Researcher: The target is enoyl-(acyl carrier protein) reductase from Alphaproteobacteria.

Target sequence: MTSPSISRTSSRRSCTYARALATEYGRDGIRANAICPGSVRTAAWDHRIEKDPDIIARVSRLYPLGRLVEPTEVANAAVFLASPLSSGITGTALPVDAGLTAGNLSFIEQIA

Starting minibinder: MFALVVVLPEDSGGRELSVFSYVPDGEVKVLSFRLEGRRVIILISADESGVEEYREIYEEIVRQLEEVRRRR

Computed backbone of the complex, before any changes:
């Protein structure tokens, strides 16, 4: 099963913008990267759970880590990309999706 | 939901550039802050396609980056 958030990762504006900004402004010392989260465990799921109480369990089995992403995991990735620890990383899209897209090219191979 | 994280060099931190005044309550949020002397701009978009506001905020970010380029 492909969730709407997963089907949107290949066409997201942030991925396109990150590549454009990195290419244009890299020589100015500017880095730009995108974060592409998978399905995040938030209150937005409450409506779906009402319609199908087992939906989280079923969706979770599609993820290699066996669960949805937590909001703090997305925040931690943002902090990493903002920090000097990622100083050599620019123009990429970092999936934070509990492994859902691991069968695809990683951000290292420019997931486009 | 997705995010765009832009990190500017330390030298650019001498001037205040405000991005928050553009989208006070829209579908897209902009965060601007300093981390260890570097200015960071984070553009966060919901799953919805707030297309026109998103593009306008991106264009404002580009304008600010051009200003940084001109001041070096």
């Amino acid at each position: 099963m492909t969730s709407p958030s997963i089907s949107r990762t290949s066409s997201r504006r942030s991925c396109t913008y990150a590549r454009a900004l990195a290419t244009e402004y890299g020589r100015d010392g500017i880095r730009a990267n995108a974060i592409c989260p998978g399905s995040v465990r938030t209150a937005a799921w409450d409506h779906r759970i009402e319609k199908d109480p087992d939906i989280i369990a079923r969706v979770s089995r599609l993820y290699p880590l066996g669960r949805l992403v937590e909001p703090t995991e997305v925040a931690n990735a943002a902090v990493f990309l903002a920090s000097p620890l990622s100083s050599g990383i620019t123009g990429t899209a970092l999936p934070v999706d509990a492994g859902l897209t691991a069968g695809n090219l990683s951000f290292i191979e420019q997931i486009a | 939901m997705f995010a765009l994280v832009v990190v500017l060099p330390e030298d650019s931190g001498g001037r205040e550039l405000s991005v928050f005044s553009y989208v006070p309550d829209g579908e897209v949020k902009v965060l601007s802050f300093r981390l260890e002397g570097r200015r960071v701009i984070i553009l966060i978009s919901a799953d919805e396609s707030g297309v026109e506001e998103y593009r306008e905020i991106y264009e404002e970010i580009v304008r600010q980056l051009e200003e940084v380029r001109r001041r070096r």

Modeller: Every structure and outcome here comes from a computational prediction, not a measurement.

Researcher: What does V19I+S21E+D47S do? None of these binder loop residues has a steady contact with the target.

Modeller: Computed binding is essentially unchanged, so the starting design remains the running best. The replacements find no lasting partners either, which probably explains why.

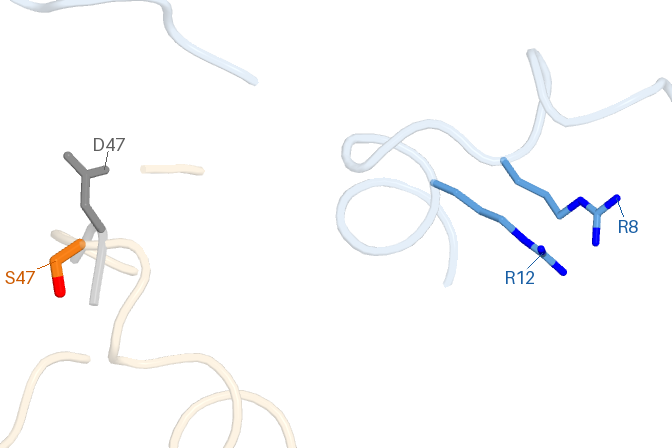
D47S near target R8 and R12, with the old side chain gray, the new one orange and target residues blue. Each close-up shows one of several predicted models, with close polar atoms joined by dashes; some don't hold up in repeat predictions, and the text doesn't count them.

Researcher: And M1V+V40I+D47W? Binder M1 grazes target P37, V40 and V74, the binder's own V40 on the third strand rests against target A82, and D47 is free.

Modeller: The prediction comes out level, and the mutations are dropped. V1 settles against target P37, I40 keeps the A82 contact, and W47 only brushes target S10. These small adjustments seem to add little.

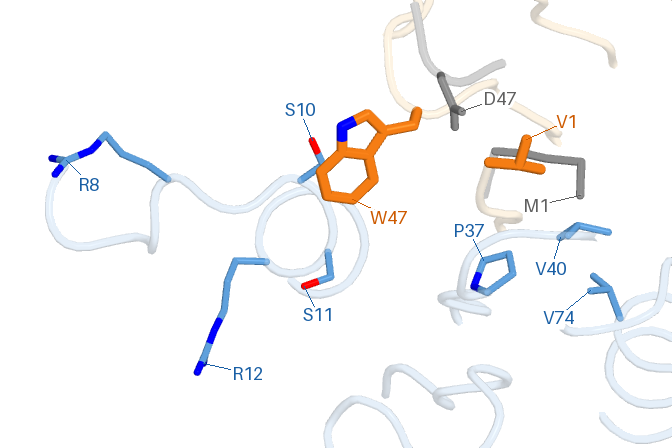
M1V and D47W with target R8, S10, S11, R12, P37, V40 and V74.

Researcher: What about Y54F+R55E, in the binder's helix? Y54 lies against target R13 and Y17 and hydrogen-bonds to S14, while R55 hardly reaches Y17.

Modeller: This pair outperforms the start in silico and becomes the running best. F54 keeps only the Y17 contact, but E55 gains a hydrogen bond to that tyrosine. A carboxylate is a good acceptor for a tyrosine hydroxyl, which may outweigh the lost contacts, though neither mutation is tested alone.

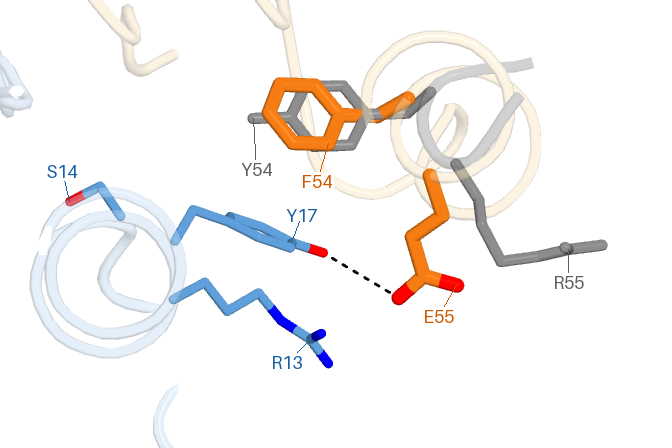
Y54F and R55E with target R13, S14 and Y17.

Researcher: How does E48D+F54K+L65I fare? Loop residue E48 skims target R8, S10 and R13. In the helix, F54 touches target Y17, and L65 touches Y25 and I30.

Modeller: It roughly ties with the running best, which stays. D48 grazes target S7, K54 only skims S10 and Y17, and I65 keeps both partners. Binder V5 and L8 gain contacts with target A78 and I30, perhaps offsetting the lost aromatic packing.

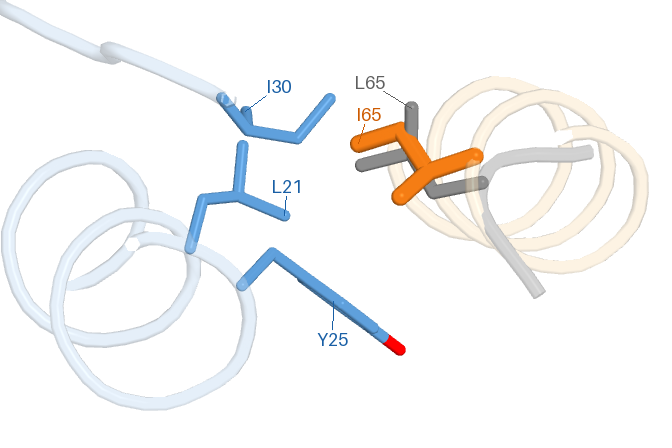
L65I with target L21, Y25 and I30.

Researcher: Next is M1Y+F2P+L65I. M1 now sits against target P37, first-strand F2 against S10, S14 and Y17, and L65 against Y25 and I30.

Modeller: Computed binding goes down sharply, and the variant is discarded. The binder can no longer be placed with confidence. F2P is my main suspect: proline removes the aromatic ring and a backbone NH from the strand that pairs with the target. M1Y could also contribute, whereas L65I is tolerated in the previous step.

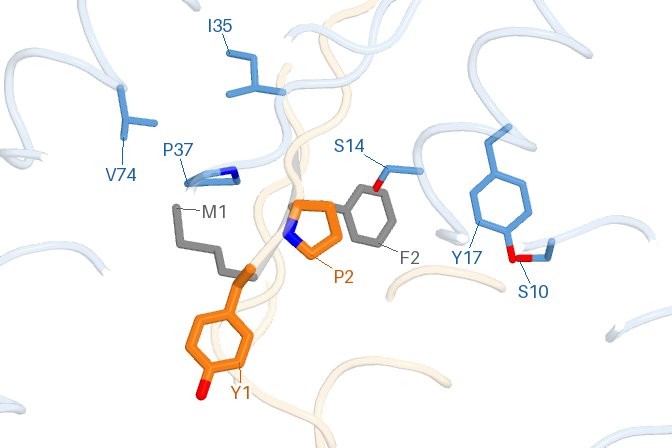
F2P and M1Y with target S10, S14, Y17, I35, P37 and V74.

Researcher: What happens with L35I+R38E+Y58F? Second-strand L35 contacts target A82 and S83, third-strand R38 brushes P84, and helix residue Y58 leans on target Y17 and L21.

Modeller: It comes out far behind in the prediction and is dropped. I35 and E38 hold no steady contacts, and binder E36 loses target P84, while F58 keeps both partners. That suggests the damage lies around target residues 82 to 84. New contacts from binder V5 and L8 apparently cannot make up for it.

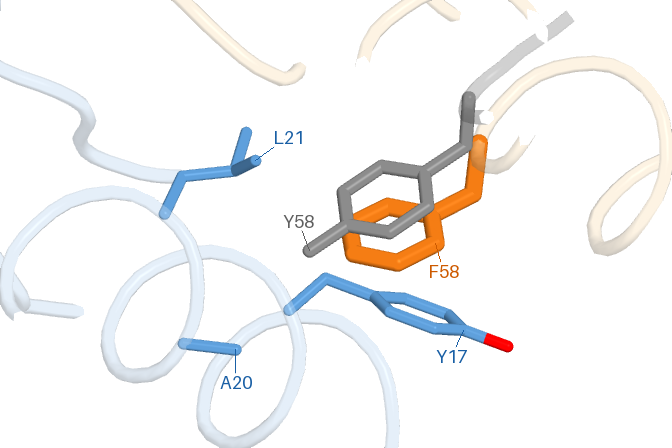
Y58F with target Y17, A20 and L21.

Researcher: And Y58L+R69F+R72K? Y58 meets target Y17 and L21. Helix residue R69 forms salt bridges with target E24 and D28, hydrogen-bonds to the E24 backbone and lies along Y25 and D28. Terminal R72 grazes D28.

Modeller: Predicted binding barely moves, so the running best stands. All three new residues are out of steady contact, and the binder shifts, losing packing at target Y17, S83 and P84. However, binder R15 now meets target Y25 and forms a salt bridge with D28, so it may be standing in for R69.

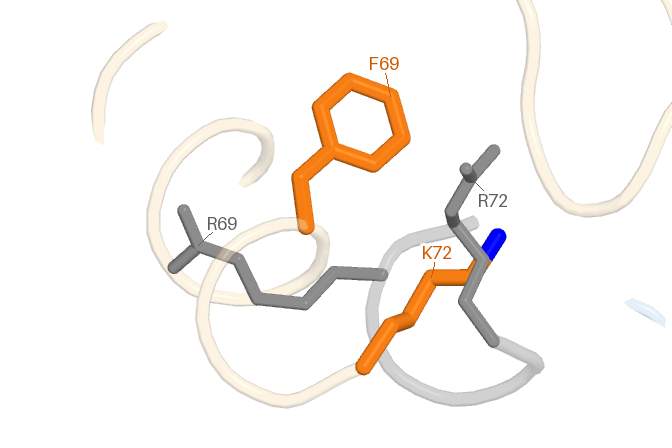
R69F and R72K, with the old binder overlaid on the variant's pose.

Researcher: What does L35F+V51R+I57F give? L35 touches target A82 and S83. In the helix, V51 just reaches target R13, and I57 has no steady partner.

Modeller: This variant is predicted to bind more tightly and takes over as the running best. F35 keeps both contacts, and binder F2 gains target R13, although V5 loses A82. R51 sits near the like-charged R13, and F57 stays off the target. The broader ring at 35 may cover its patch better, but the contacts don't clearly explain the gain.

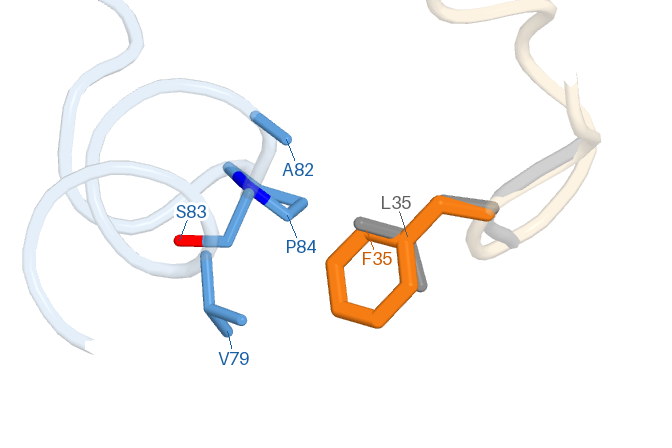
L35F with target V79, A82, S83 and P84.

Researcher: How about L4F+P9L+R72M? First-strand L4 nestles against target Y17 and A18. Loop residue P9 skims target D28, G29 and I30, and R72 skims D28.

Modeller: It underperforms badly in silico and is set aside. The binder adopts a different pose, with F4 only grazing target S14 and I35, L9 grazing G29 and I30, and M72 free. Phenylalanine may be too bulky for the space leucine fills against the target helix, though the other mutations could share the blame.

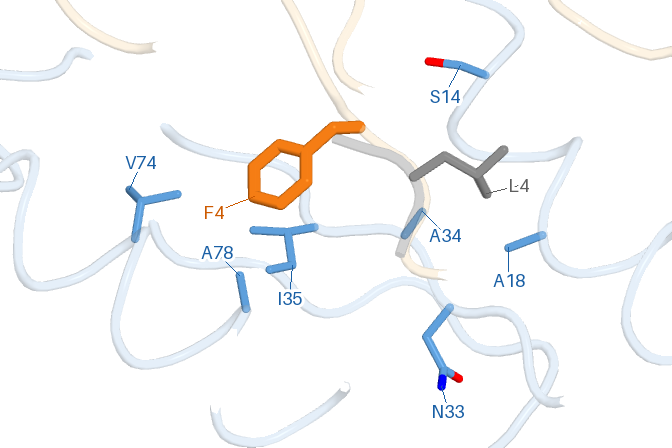
L4F with target S14, A18, N33, A34, I35, V74 and A78.

Researcher: And L4N+V6L? L4 has those same partners, while V6, on the same strand, lightly touches target L21, I30, R31 and A32.

Modeller: The pair is predicted to bind far more weakly and is not kept. No reliable pose emerges. Asparagine puts a polar amide in a hydrophobic spot, and leucine at 6 might crowd the interface, so either could be responsible.

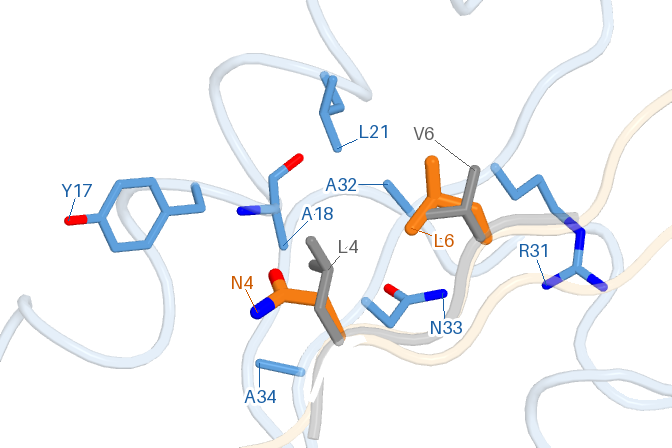
L4N and V6L with target Y17, A18, L21 and R31 through A34.

Researcher: What about S45N+V68I? Third-strand S45 hydrogen-bonds to target R13, and helix residue V68 brushes target I30.

Modeller: Computed binding holds about steady, leaving the running best in place. Neither replacement makes a lasting contact, so that hydrogen bond looks dispensable.

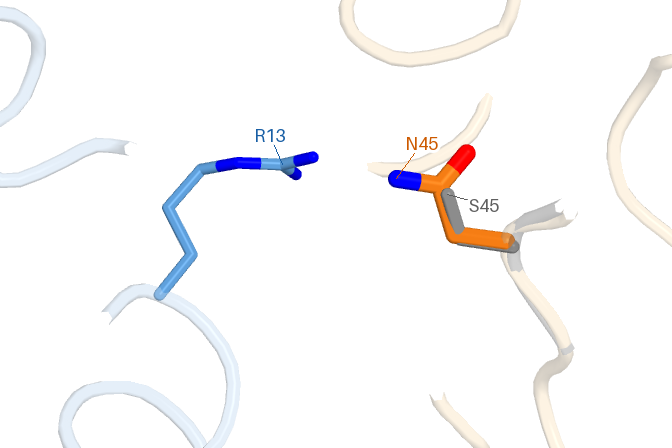
S45N with target R13.

Researcher: Next is V7A+L8V+S45A. First-strand V7 pairs its backbone with target R31 and presses against R31 and A82. L8 skims target G29 and I30, and S45 bonds to R13.

Modeller: This step comes out behind in the prediction and is dropped. A7 retains the backbone bond but loses the packing, while V8 settles onto target I30. A45 lets go of target R13, as do binder F2 and E48. The smaller side chain at 7 and the wider retreat from R13 are both plausible causes, despite added contacts from binder V5 and P9.

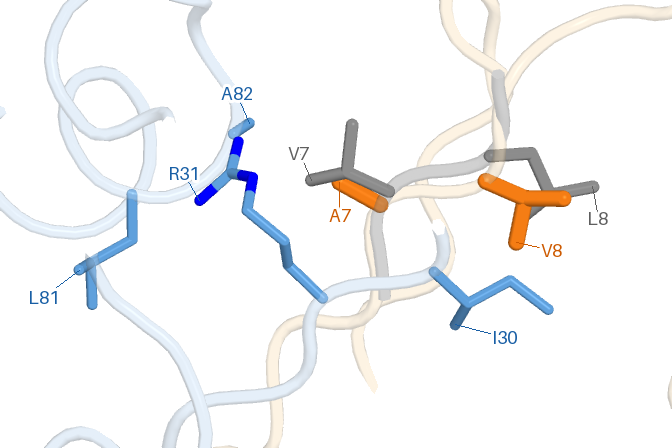
V7A and L8V with target I30, R31, L81 and A82.

Researcher: How does V40I+E48Q+R69N do? Binder V40 touches target A82, E48 forms a salt bridge with target R13, and R69 engages target E24, Y25 and D28.

Modeller: Computed binding goes down, so the running best is retained. I40 still meets A82, but Q48 and N69 lose their partners, the binder shifts, and F54 leaves target Y17. Neutral amides cannot form salt bridges, which probably matters more than V40I, a mutation tolerated earlier.

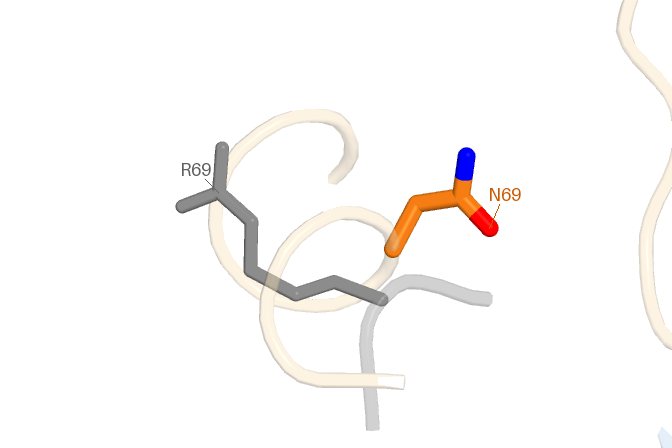
R69N, with the old binder overlaid on the variant's pose.

Researcher: And S45L+D47S+L65A? S45 bonds to target R13, D47 is free, and L65 now lies against target L21, Y25 and I30.

Modeller: It comes out ahead in the prediction and becomes the running best. L45 and S47 have no steady partners, and A65 keeps only Y25. Elsewhere, binder Y58 gains a hydrogen bond to the target Y17 backbone, I61 reaches target L21, and V5 regains A82. A smaller residue at 65 may let the helix settle closer, but its effect isn't isolated.

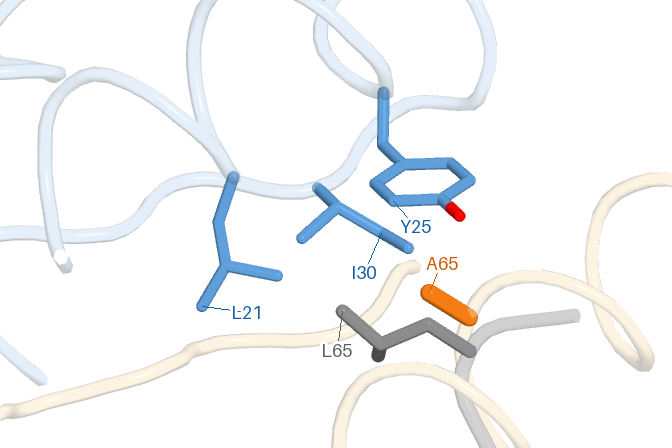
L65A with target L21, Y25 and I30.

Researcher: What does A3E+L8E+V40P do? Binder A3 pairs its backbone with target I35, L8 rests on target I30, and V40 on target A82.

Modeller: Predicted binding falls steeply, and the variant is discarded. With no dependable pose, I can only infer why: two charges enter the pairing strand near hydrophobic target residues, and proline may disrupt the binder's own sheet.

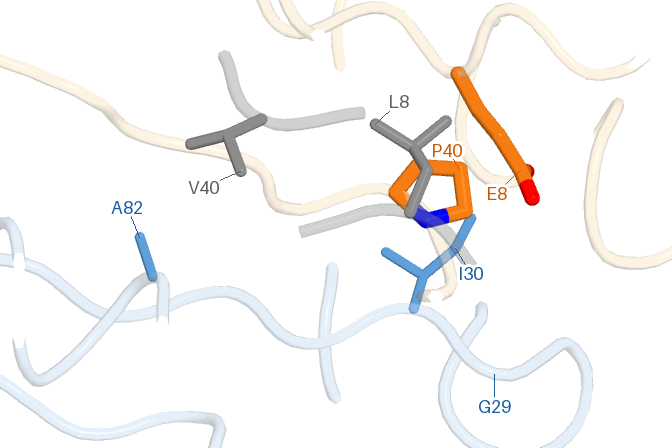
V40P and L8E with target G29, I30 and A82, the variant overlaid on the earlier design's pose.

Researcher: What about F54M+A65P+E66A, all in the helix? F54 touches target Y17, and A65 touches Y25. E66 both contacts and hydrogen-bonds to Y25, close to the like-charged target E24.

Modeller: It underperforms by a wide margin in silico and is not carried forward. The binder shifts, all three positions lose steady contact, and E55 separates from target Y17. Proline likely distorts the helix, though losing the ring at 54 or the hydrogen bond at 66 may add to the cost.

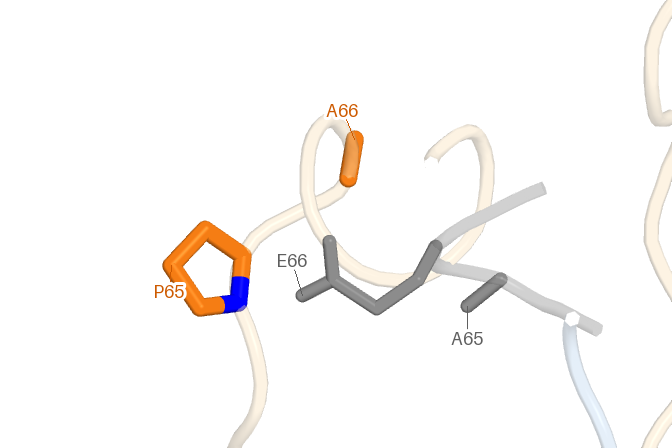
E66A and A65P, with the old binder overlaid on the variant's pose.

Researcher: And F2I+R69N? F2 lies against target S14 and Y17, and R69 holds target E24, Y25 and D28.

Modeller: This pair is predicted to bind much more weakly, so the running best stays. I2 touches target S10 and S14 but misses Y17, and N69 has no partner. The binder shifts, with F54 and E55 also losing contacts to Y17. Binder R15 reaches target Y25, but without the salt bridge that accompanies R69F. Both ends of the interface probably loosen together.

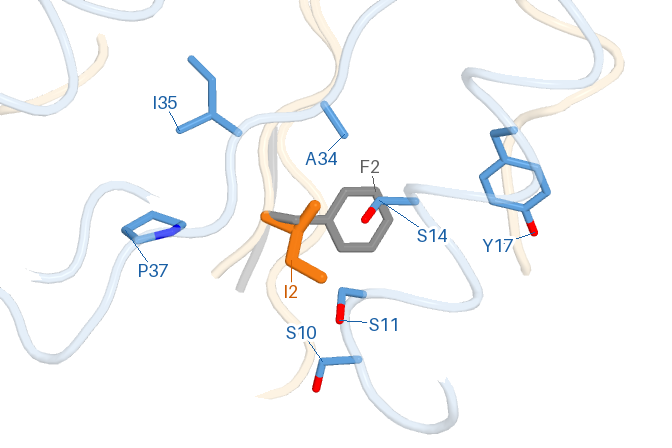
F2I with target S10, S11, S14, Y17, A34, I35 and P37.

Researcher: Which design is best overall?

Modeller: The one carrying L35F+S45L+D47S+V51R+Y54F+R55E+I57F+L65A. It comes out far ahead of the start in the prediction, with a confidently modelled interface.

Final sequence: MFALVVVLPEDSGGRELSVFSYVPDGEVKVLSFRFEGRRVIILILASESGREEFEEFYEEIVRQAEEVRRRR

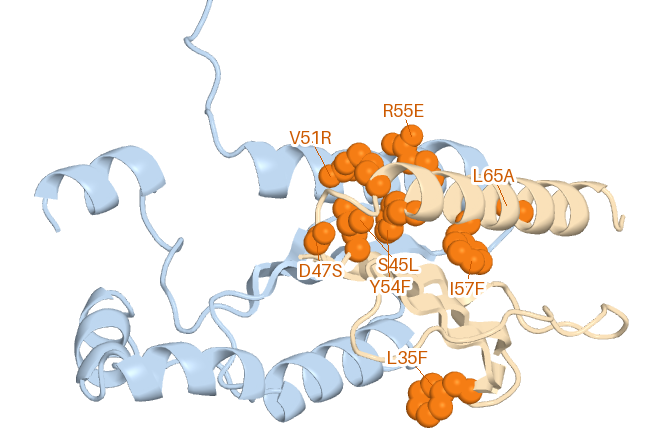
The whole final complex, with the target pale blue, the binder pale orange and side chains that differ from the start as orange spheres.

Researcher: So what does this target want from a binder?

Modeller: The predictions favor an intact strand whose residues 3, 5 and 7 pair backbone to backbone with target I35, N33 and R31. Hydrophobic side chains support it: phenylalanine at 2 and leucine at 4 against target Y17, valines at 5 and 7 against A82, and leucine at 8 against I30. Binder F35, V40 and E36 cover the target patch from A82 to P84.

Along the binder helix, they favor aromatics at 54 and 58 and a hydrogen-bond acceptor at 55 around target Y17, although each aromatic is replaceable in some combination. Alanine suffices at 65, beside E66 on target Y25. Target E24 and D28 appear to want an arginine nearby, normally binder R69.

The changes to avoid are prolines in the strands or helix, charges at 3 and 8, a bulkier or polar residue at 4, a smaller one at 7, isoleucine at 35 and asparagine at 69. Each is tested only alongside other mutations, so these remain inferences from the predictions.